# Mutating a minibinder against a LysR family regulator

The target was a LysR family transcriptional regulator from *Leuconostoc*.

Target sequence: MNIWQLQILTHLAELGTMNRVAEALFVSPATISQQLKDLEDDLELTLIEKQGRKVYLNQTGQELVERAQPVLSELETIENDFKTRQSEITGIVRIATFTSALNSILIPVIKRLIKLFQV

Starting binder: DNNSDNMIIIDIFYSKKEKTAKIPVIVQGEEAIEGGAILGALIVYILRKNGFKVEVRAFYKGDEEKDKEAEKALEEAIKRAPEIAKEVENQ

A model of the two together, with the target as the first chain:
């Protein structure tokens, strides 16, 4: 189980098809399918169910995504802190909000992005 | 379920070395289309102002038929991003 596989599973929960996940992550659908299979094999669990082209998380897959979110967020914070110190190179930032909270987070988010990318 | 009404998720897959960013904007709810477009456009504006080549795409969670509406809203907000950024700074 790795960070990339958990990010794929999270996007699948949001987008519902392998093709849309592949487009959102800018990779092939075959890559997405293989990573999900490897994740299920590593855990020895079924996490997804297919219905035609649509893919749904079962209860186990949903629980995994819910528990993975705070871990992925903390790892992202750590990576950004140390990558900034070492003139670092690649990363992923996720911004998640409800529209009702947008005004309160907008300026803090913009300030963080400016700091991250100005160099 | 209504607990995810008007939700916005934006990911930024970036390389500082290559000066590239790839940004999926995912929205759910009619108000989230406009809010996601505004937030996405501001992010794109900041990155491009700092020399990044940016690819951005919009998606509507749970309804592929609305992907085009979300994409169009994002494109229009990108055109207005300098004006929107000034308004945010004045708040």
């Amino acid at each position: 189980m790795n960070i990339w596989q958990l990010q794929i599973l999270t996007h699948l929960a949001e987008l519902g098809t392998m093709n849309r996940v592949a487009e959102a992550l800018f990779v092939s659908p075959a890559t997405i399918s293989q990573q999900l299979k490897d994740l299920e094999d590593d855990l020895e669990l079924t996490l997804i169910e297919k219905q035609g082209r649509k893919v749904y998380l079962n209860q186990t897959g949903q629980e995994l995504v819910e528990r993975a979110q705070p871990v992925l967020s903390e790892l992202e914070t750590i990576e950004n802190d140390f990558k900034t110190r070492q003139s670092e190179i690649t990363g992923i930032v996720r911004i998640a909000t409800f529209t009702s909270a947008l005004n309160s987070i907008l300026i803090p988010v913009i300030k963080r992005l400016i700091k991250l990318f100005q160099v | 379920d209504n607990n995810s009404d008007n939700m916005i998720i934006i990911d930024i897959f970036y390389s500082k070395k290559e000066k590239t960013a790839k940004i999926p904007v995912i929205v759910q709810g009619e108000e989230a289309i406009e809010g996601g477009a505004i937030l996405g456009a501001l992010i794109v504006y900041i990155l491009r102002k700092n020399g990044f080549k940016v690819e951005v795409r919009a998606f509507y969670k749970g309804d592929e038929e609305k992907d085009k509406e979300a994409e169009k809203a994002l494109e229009e907000a990108i055109k207005r991003a300098p004006e929107i950024a000034k308004e945010v700074e004045n708040q």

All structures and binding outcomes here came from prediction, not measurement.

## Design 1

Computed against the starting binder, our initial reference, Pro24→Leu, Gly35→Glu, Asn50→Arg and Lys61→Gly were flat for binding. Arg50 reached the target's Ile114 and Phe117, and Glu35 its Thr99 and Leu102, while Leu24 met target Ala24 as proline had. Gly61, however, nearly let go of target Glu14. Gains and losses may have cancelled, and the reference stayed.

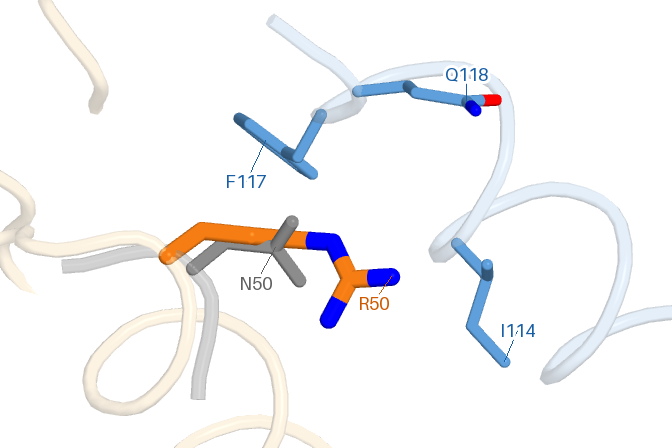
Asn50→Arg near target Ile114, Phe117 and Gln118, with the old side chain gray, the new one orange and target residues blue. The close-ups each come from a single predicted structure, whose polar contacts are dashed; some don't hold up in repeat predictions, and the text doesn't count them.

## Design 2

Asp11→Thr with Ile46→Thr was a probable improvement in predicted binding. On the binder's first strand, Asp11 had hydrogen-bonded to target His11 and formed a salt bridge with Arg94. Threonine lay against the histidine and hydrogen-bonded to the arginine, so a negative charge seemed dispensable. In the first helix, Thr46 only grazed target Ile110 and Ile114, where isoleucine had rested. Both mutations were carried forward.

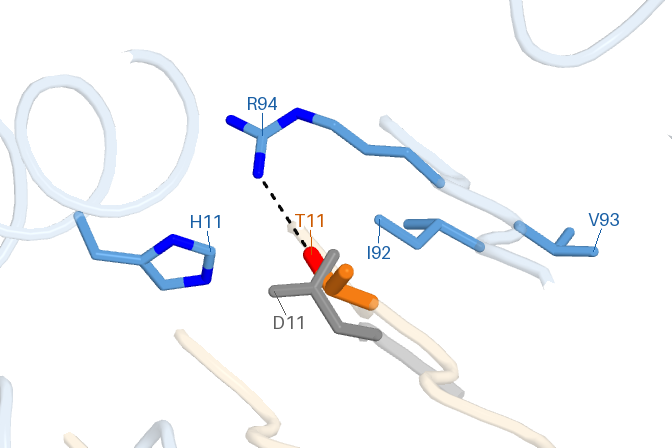
Asp11→Thr with target His11, Ile92, Val93 and Arg94.

## Design 3

For modelled binding, Met7→Trp, Ile8→His, Glu31→Arg and Leu42→Phe were detrimental. Trp7 still met target Phe98, Phe42 added Leu106, and Arg31 remained peripheral. His8 kept the backbone bond to target Thr97 and hydrogen-bonded to Thr99, but lost Leu102. Trading hydrophobic contact for polar contact may have been costly.

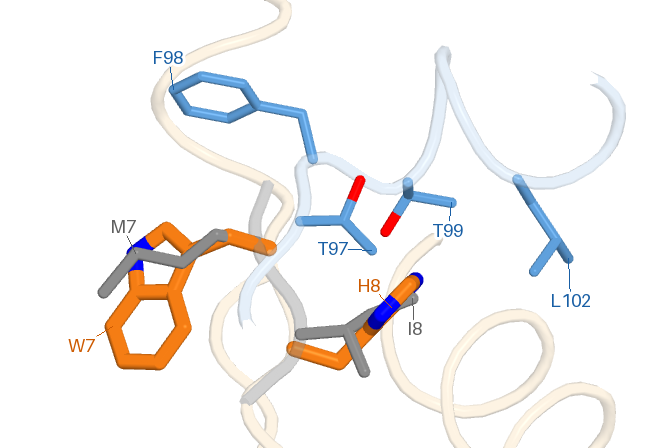
Ile8→His and Met7→Trp with target Thr97, Phe98, Thr99 and Leu102.

## Design 4

Computed against the reference, Asp1→Glu with Ile9→Val was negative for binding. Neither residue at position 1 held the target. Val9 sat closer to target Arg94 and Ala96 than isoleucine had, but neighbouring Ile8 lost target Thr99 and Leu102, suggesting that this end of the strand had loosened.

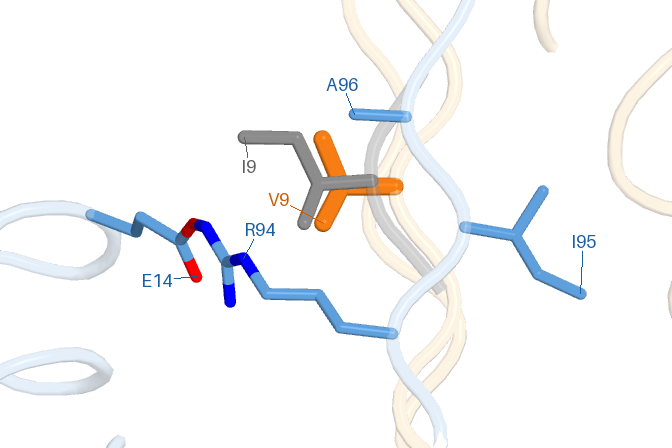
Ile9→Val with target Glu14, Arg94, Ile95 and Ala96.

## Design 5

Ile9→Phe, Tyr14→Phe, Gly62→Ile and Glu71→Lys gave a probable improvement in the prediction. Phe9 covered target Glu14, Arg94 and Ala96, which isoleucine had only brushed. Phe14 kept tyrosine's contacts, including target Val93, Leu116 and Phe117, and added Ile89, so this largely hydrophobic site apparently needed no hydroxyl.

In a binder loop, Ile62 made new backbone hydrogen bonds to target Glu14 and Arg20, while Lys71 stayed clear. Credit could not be divided, and all four entered the reference.

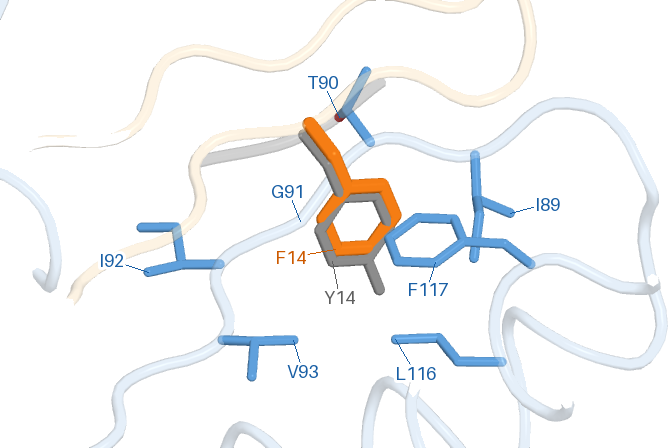
Tyr14→Phe with target Ile89, Val93, Leu116 and Phe117.

## Design 6

As far as predicted binding went, Asn2→Lys with Phe59→Arg was detrimental. Position 2 remained off the interface. On the third strand, Phe59 had lain across target Leu15, Glu23 and Ala24. Arginine kept Leu15 and formed a salt bridge with Glu23 but lost Ala24, and the ion pair probably did not repay the ring's nonpolar coverage.

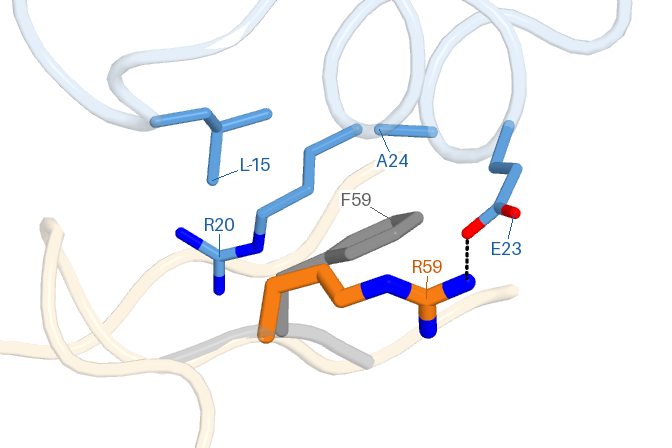
Phe59→Arg with target Leu15, Arg20, Glu23 and Ala24.

## Design 7

Computed binding for Met7→Ile, Ile26→Leu, Thr46→Arg and Glu55→Gln fell far below the reference. Ile7 kept target Phe98, and Arg46 gained contact with Ile110, Ile114 and the Val119 backbone. But Leu26 lost target Leu15, Gln55 drew back from Phe26, and binder Thr11 lost target His11. The sheet may have sat less snugly against these helical and loop residues.

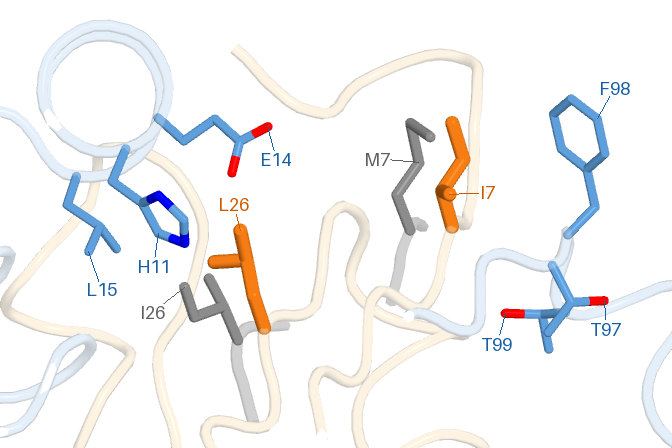
Met7→Ile and Ile26→Leu with target His11, Glu14, Leu15 and Phe98.

## Design 8

Phe14→Gln, Lys17→Arg, Glu31→Pro and Ala32→Ser were a probable severe impairment to predicted binding. No reliable placement emerged, so new contacts could not be read. Lys17 had touched target Glu88, and positions 31 and 32 had only skimmed Thr99. Removing the ring from target Val93 and Phe117 was a plausible cause, though proline could also have disturbed the binder's helix.

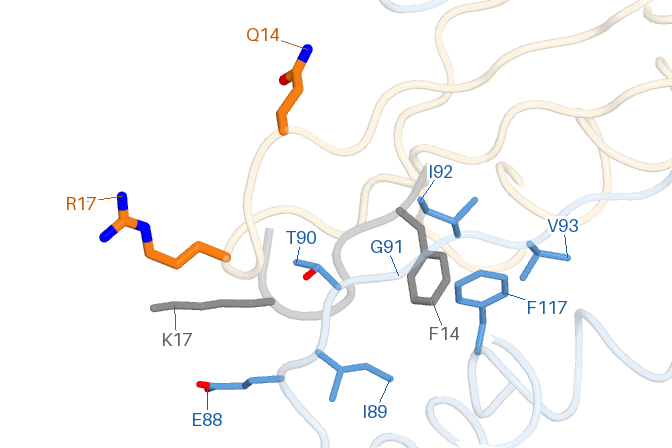
Phe14→Gln and Lys17→Arg, overlaid on the reference pose, with target Glu88, Ile89, Val93 and Phe117.

## Design 9

For modelled binding, Met7→Gln, Leu47→Asp, Asn50→Leu and Glu55→Gln were strongly detrimental, leaving the binder's position uncertain. The original residues had met target Phe98, Phe117, Val119 and Phe26, respectively. A carboxylate replacing leucine beside Phe117 looked especially unfavorable, since burying charge against a nonpolar surface is expensive, but it was not tested alone.

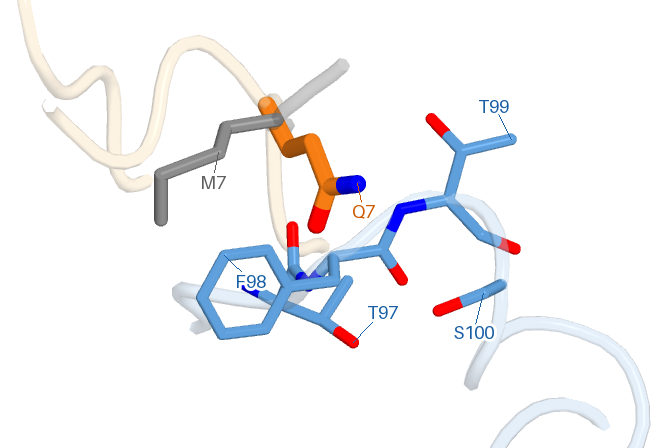
Met7→Gln, overlaid on the reference pose, with target Thr97, Phe98, Thr99 and Ser100.

## Design 10

Computed against the reference, Ala32→Leu with Phe52→Trp was negative for binding. Trp52 kept phenylalanine's contact with target Phe117. Leu32 pressed against target Thr99, which alanine had only skimmed, and binder Asn6 lost its hydrogen bonds to that residue. The added bulk may have displaced the strand's end.

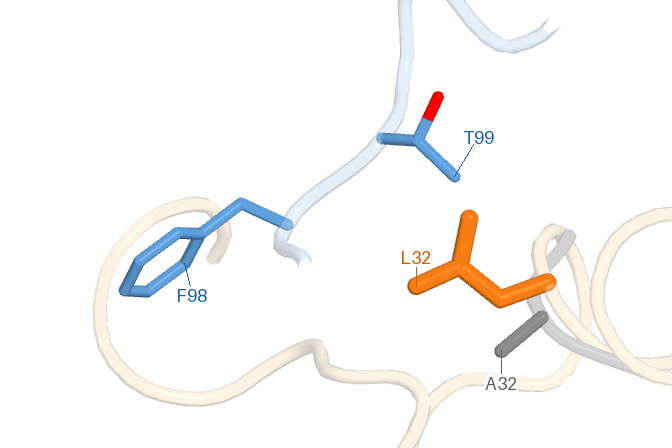
Ala32→Leu with target Phe98 and Thr99.

## Design 11

Lys16→Ser with Ile26→Trp was a probable major impairment, with no dependable complex predicted. From its loop, Lys16 had paired with the backbone of target Ile89, touched Phe117 and hydrogen-bonded to the Leu116 backbone. Serine presumably lacked that reach, while tryptophan may have crowded isoleucine's place against target Glu14 and Leu15.

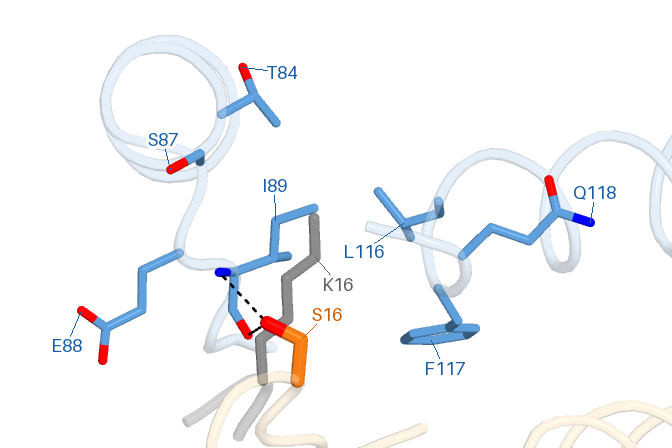
Lys16→Ser with target Glu88, Ile89, Leu116 and Phe117.

## Design 12

As far as predicted binding went, Phe13→Leu with Glu34→Arg was beneficial. Leu13 kept target Leu25 and Ile92 but gave up Trp4, and binder Thr46 settled against target Ile114. Arg34, like glutamate, made no lasting contact. Leucine evidently sufficed in this hydrophobic spot, though the contacts did not clearly explain the gain. This became the reference.

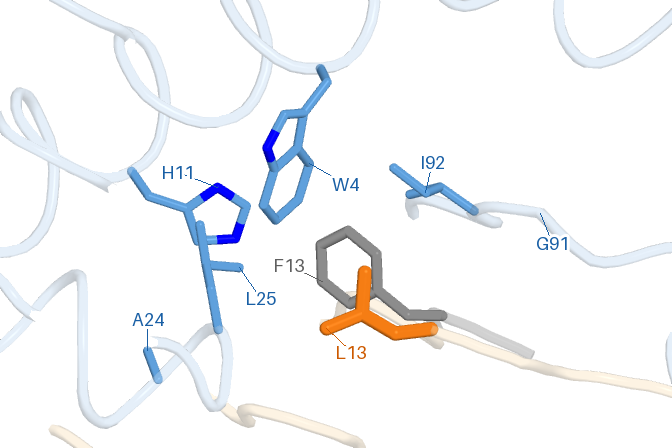
Phe13→Leu with target Trp4, Leu25 and Ile92.

## Design 13

Computed against the new reference, Leu39→Val with Phe59→Arg was strongly negative for binding. Val39 still touched target Leu102 and Leu106. Arg59 again exchanged target Ala24 for a salt bridge with Glu23, and binder Arg57 stopped lying against that glutamate. The arginines may have competed, although the shorter valine could also have contributed.

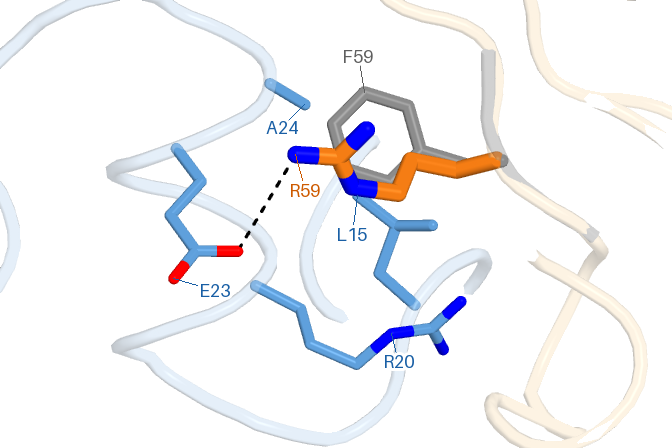
Phe59→Arg with target Leu15, Arg20, Glu23 and Ala24.

## Design 14

Lys16→Ser, Leu39→Tyr, Phe59→Asp and Tyr60→Trp were a probable severe impairment, and the prediction settled on no convincing pose. Besides shortening Lys16 again, they put a larger ring where leucine had met target Leu102 and Leu106, and an acid near target Glu23. Any of these could have hurt. Tyr60 had bonded to target Arg20 through its backbone.

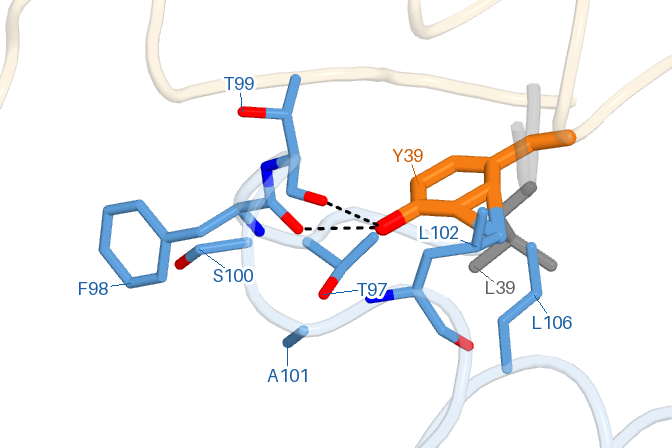
Leu39→Tyr with target Thr99, Leu102 and Leu106.

## Design 15

For modelled binding, Glu55→Val with Phe59→Val was strongly detrimental. Val55 kept target Phe26, but Val59 touched Arg20 in place of Leu15, Glu23 and Ala24. Binder Thr11 also lost target His11. Valine was apparently too short to span the patch that phenylalanine had covered.

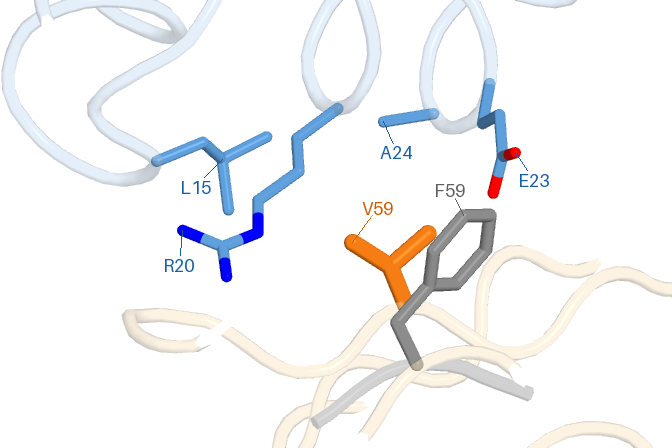
Phe59→Val with target Leu15, Arg20, Glu23 and Ala24.

## Design 16

Computed against the reference, Phe9→Tyr with Tyr60→Thr was negative for binding. Tyr9 retained target Glu14, Arg94 and Ala96, and Thr60 retained the backbone bond to Arg20. Nearby, binder Ile62 lost its own bond to Arg20, hinting at a shifted loop, but the responsible mutation was unclear.

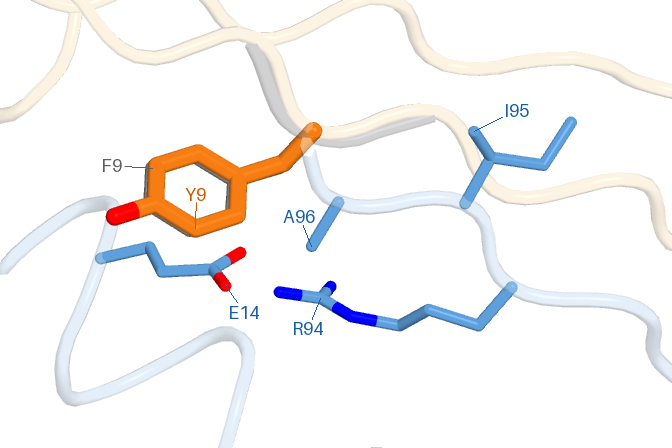
Phe9→Tyr with target Glu14, Arg94, Ile95 and Ala96.

## Design 17

Ala32→Gly with Phe59→Trp was a probable large impairment to predicted binding. Trp59 kept target Leu15, Glu23 and Ala24, Gly32 still skimmed Thr99, and binder Arg57 even gained a salt bridge with Glu23. The contacts did not explain the drop. Glycine may have weakened the helix, or the larger ring fitted poorly.

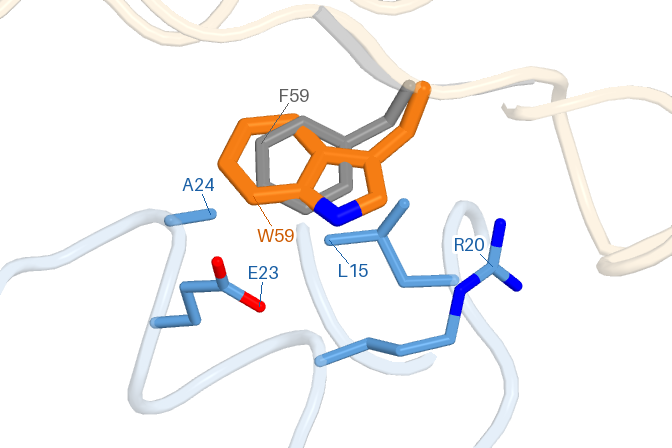
Phe59→Trp with target Leu15, Arg20, Glu23 and Ala24.

## Design 18

As far as computed binding went, Ala32→Asp with Arg57→Lys was strongly detrimental. Lys57 preserved arginine's contacts with target Glu23 and Phe26, and Asp32 added a hydrogen bond to Thr99. Binder Ile12 lost target Leu113, but little else visible accounted for so large a decline.

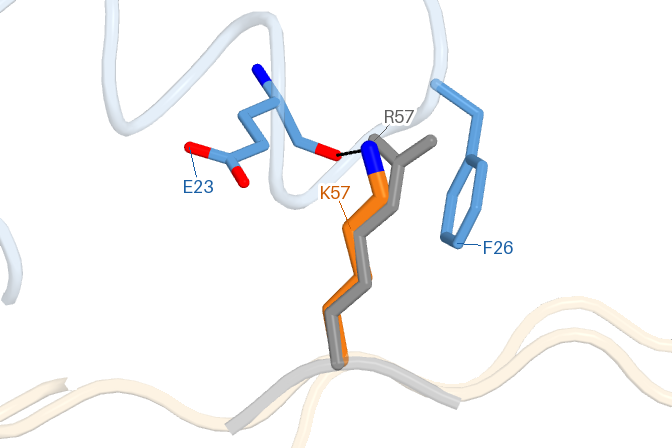
Arg57→Lys with target Glu23 and Phe26.

## What the predictions favor

Design 12 was the best overall, with a confidently modelled interface and far better predicted binding than the start. It carried Ile9→Phe, Asp11→Thr, Phe13→Leu, Tyr14→Phe, Glu34→Arg, Ile46→Thr, Gly62→Ile and Glu71→Lys.

Final binder: DNNSDNMIFITILFSKKEKTAKIPVIVQGEEAIRGGAILGALIVYTLRKNGFKVEVRAFYKIDEEKDKEAKKALEEAIKRAPEIAKEVENQ

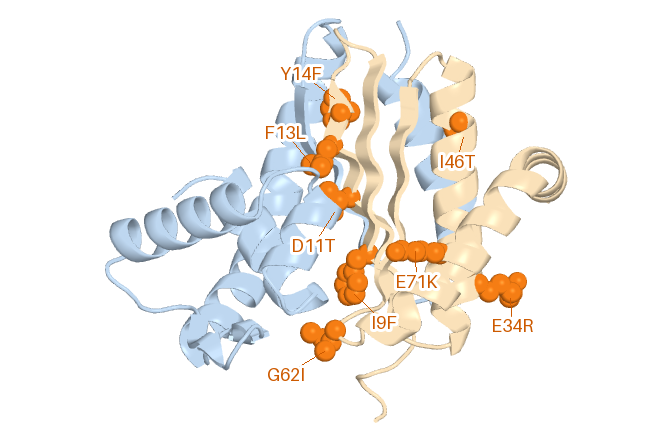
The final complex, with the target pale blue, the binder pale orange and side chains differing from the start as orange spheres.

Mutations always came in groups, so preferences at single positions remain inferences. The predictions favored a binder strand pairing with the target's through backbone bonds from Asn6, Ile8, Ile10, Ile12, Phe14 and Lys16, running from target Thr99 to Ile89. Along it, they favored phenylalanine at 9 over target Arg94 and Ala96, small polar threonine at 11 between His11 and Arg94, leucine at 13 against Leu25 and Ile92, phenylalanine at 14 beside Val93 and Phe117, and a long lysine at 16.

On one flank, nonpolar binder Leu39, Ile43, Leu47 and Phe52 covered target Leu102, Leu106, Leu113 and Phe117. On the other, binder Ile26 and Phe59 covered target Leu15, Arg57 met Glu23 and Phe26, and the Ile62 backbone held Glu14 and Arg20.

The predictions argued against replacing Phe59 or Ala32, shortening Lys16, or putting polar residues at 14 or 47, since every design that did so fared worse. They favored preserving strand pairing and nonpolar fit over simply adding salt bridges or hydrogen bonds.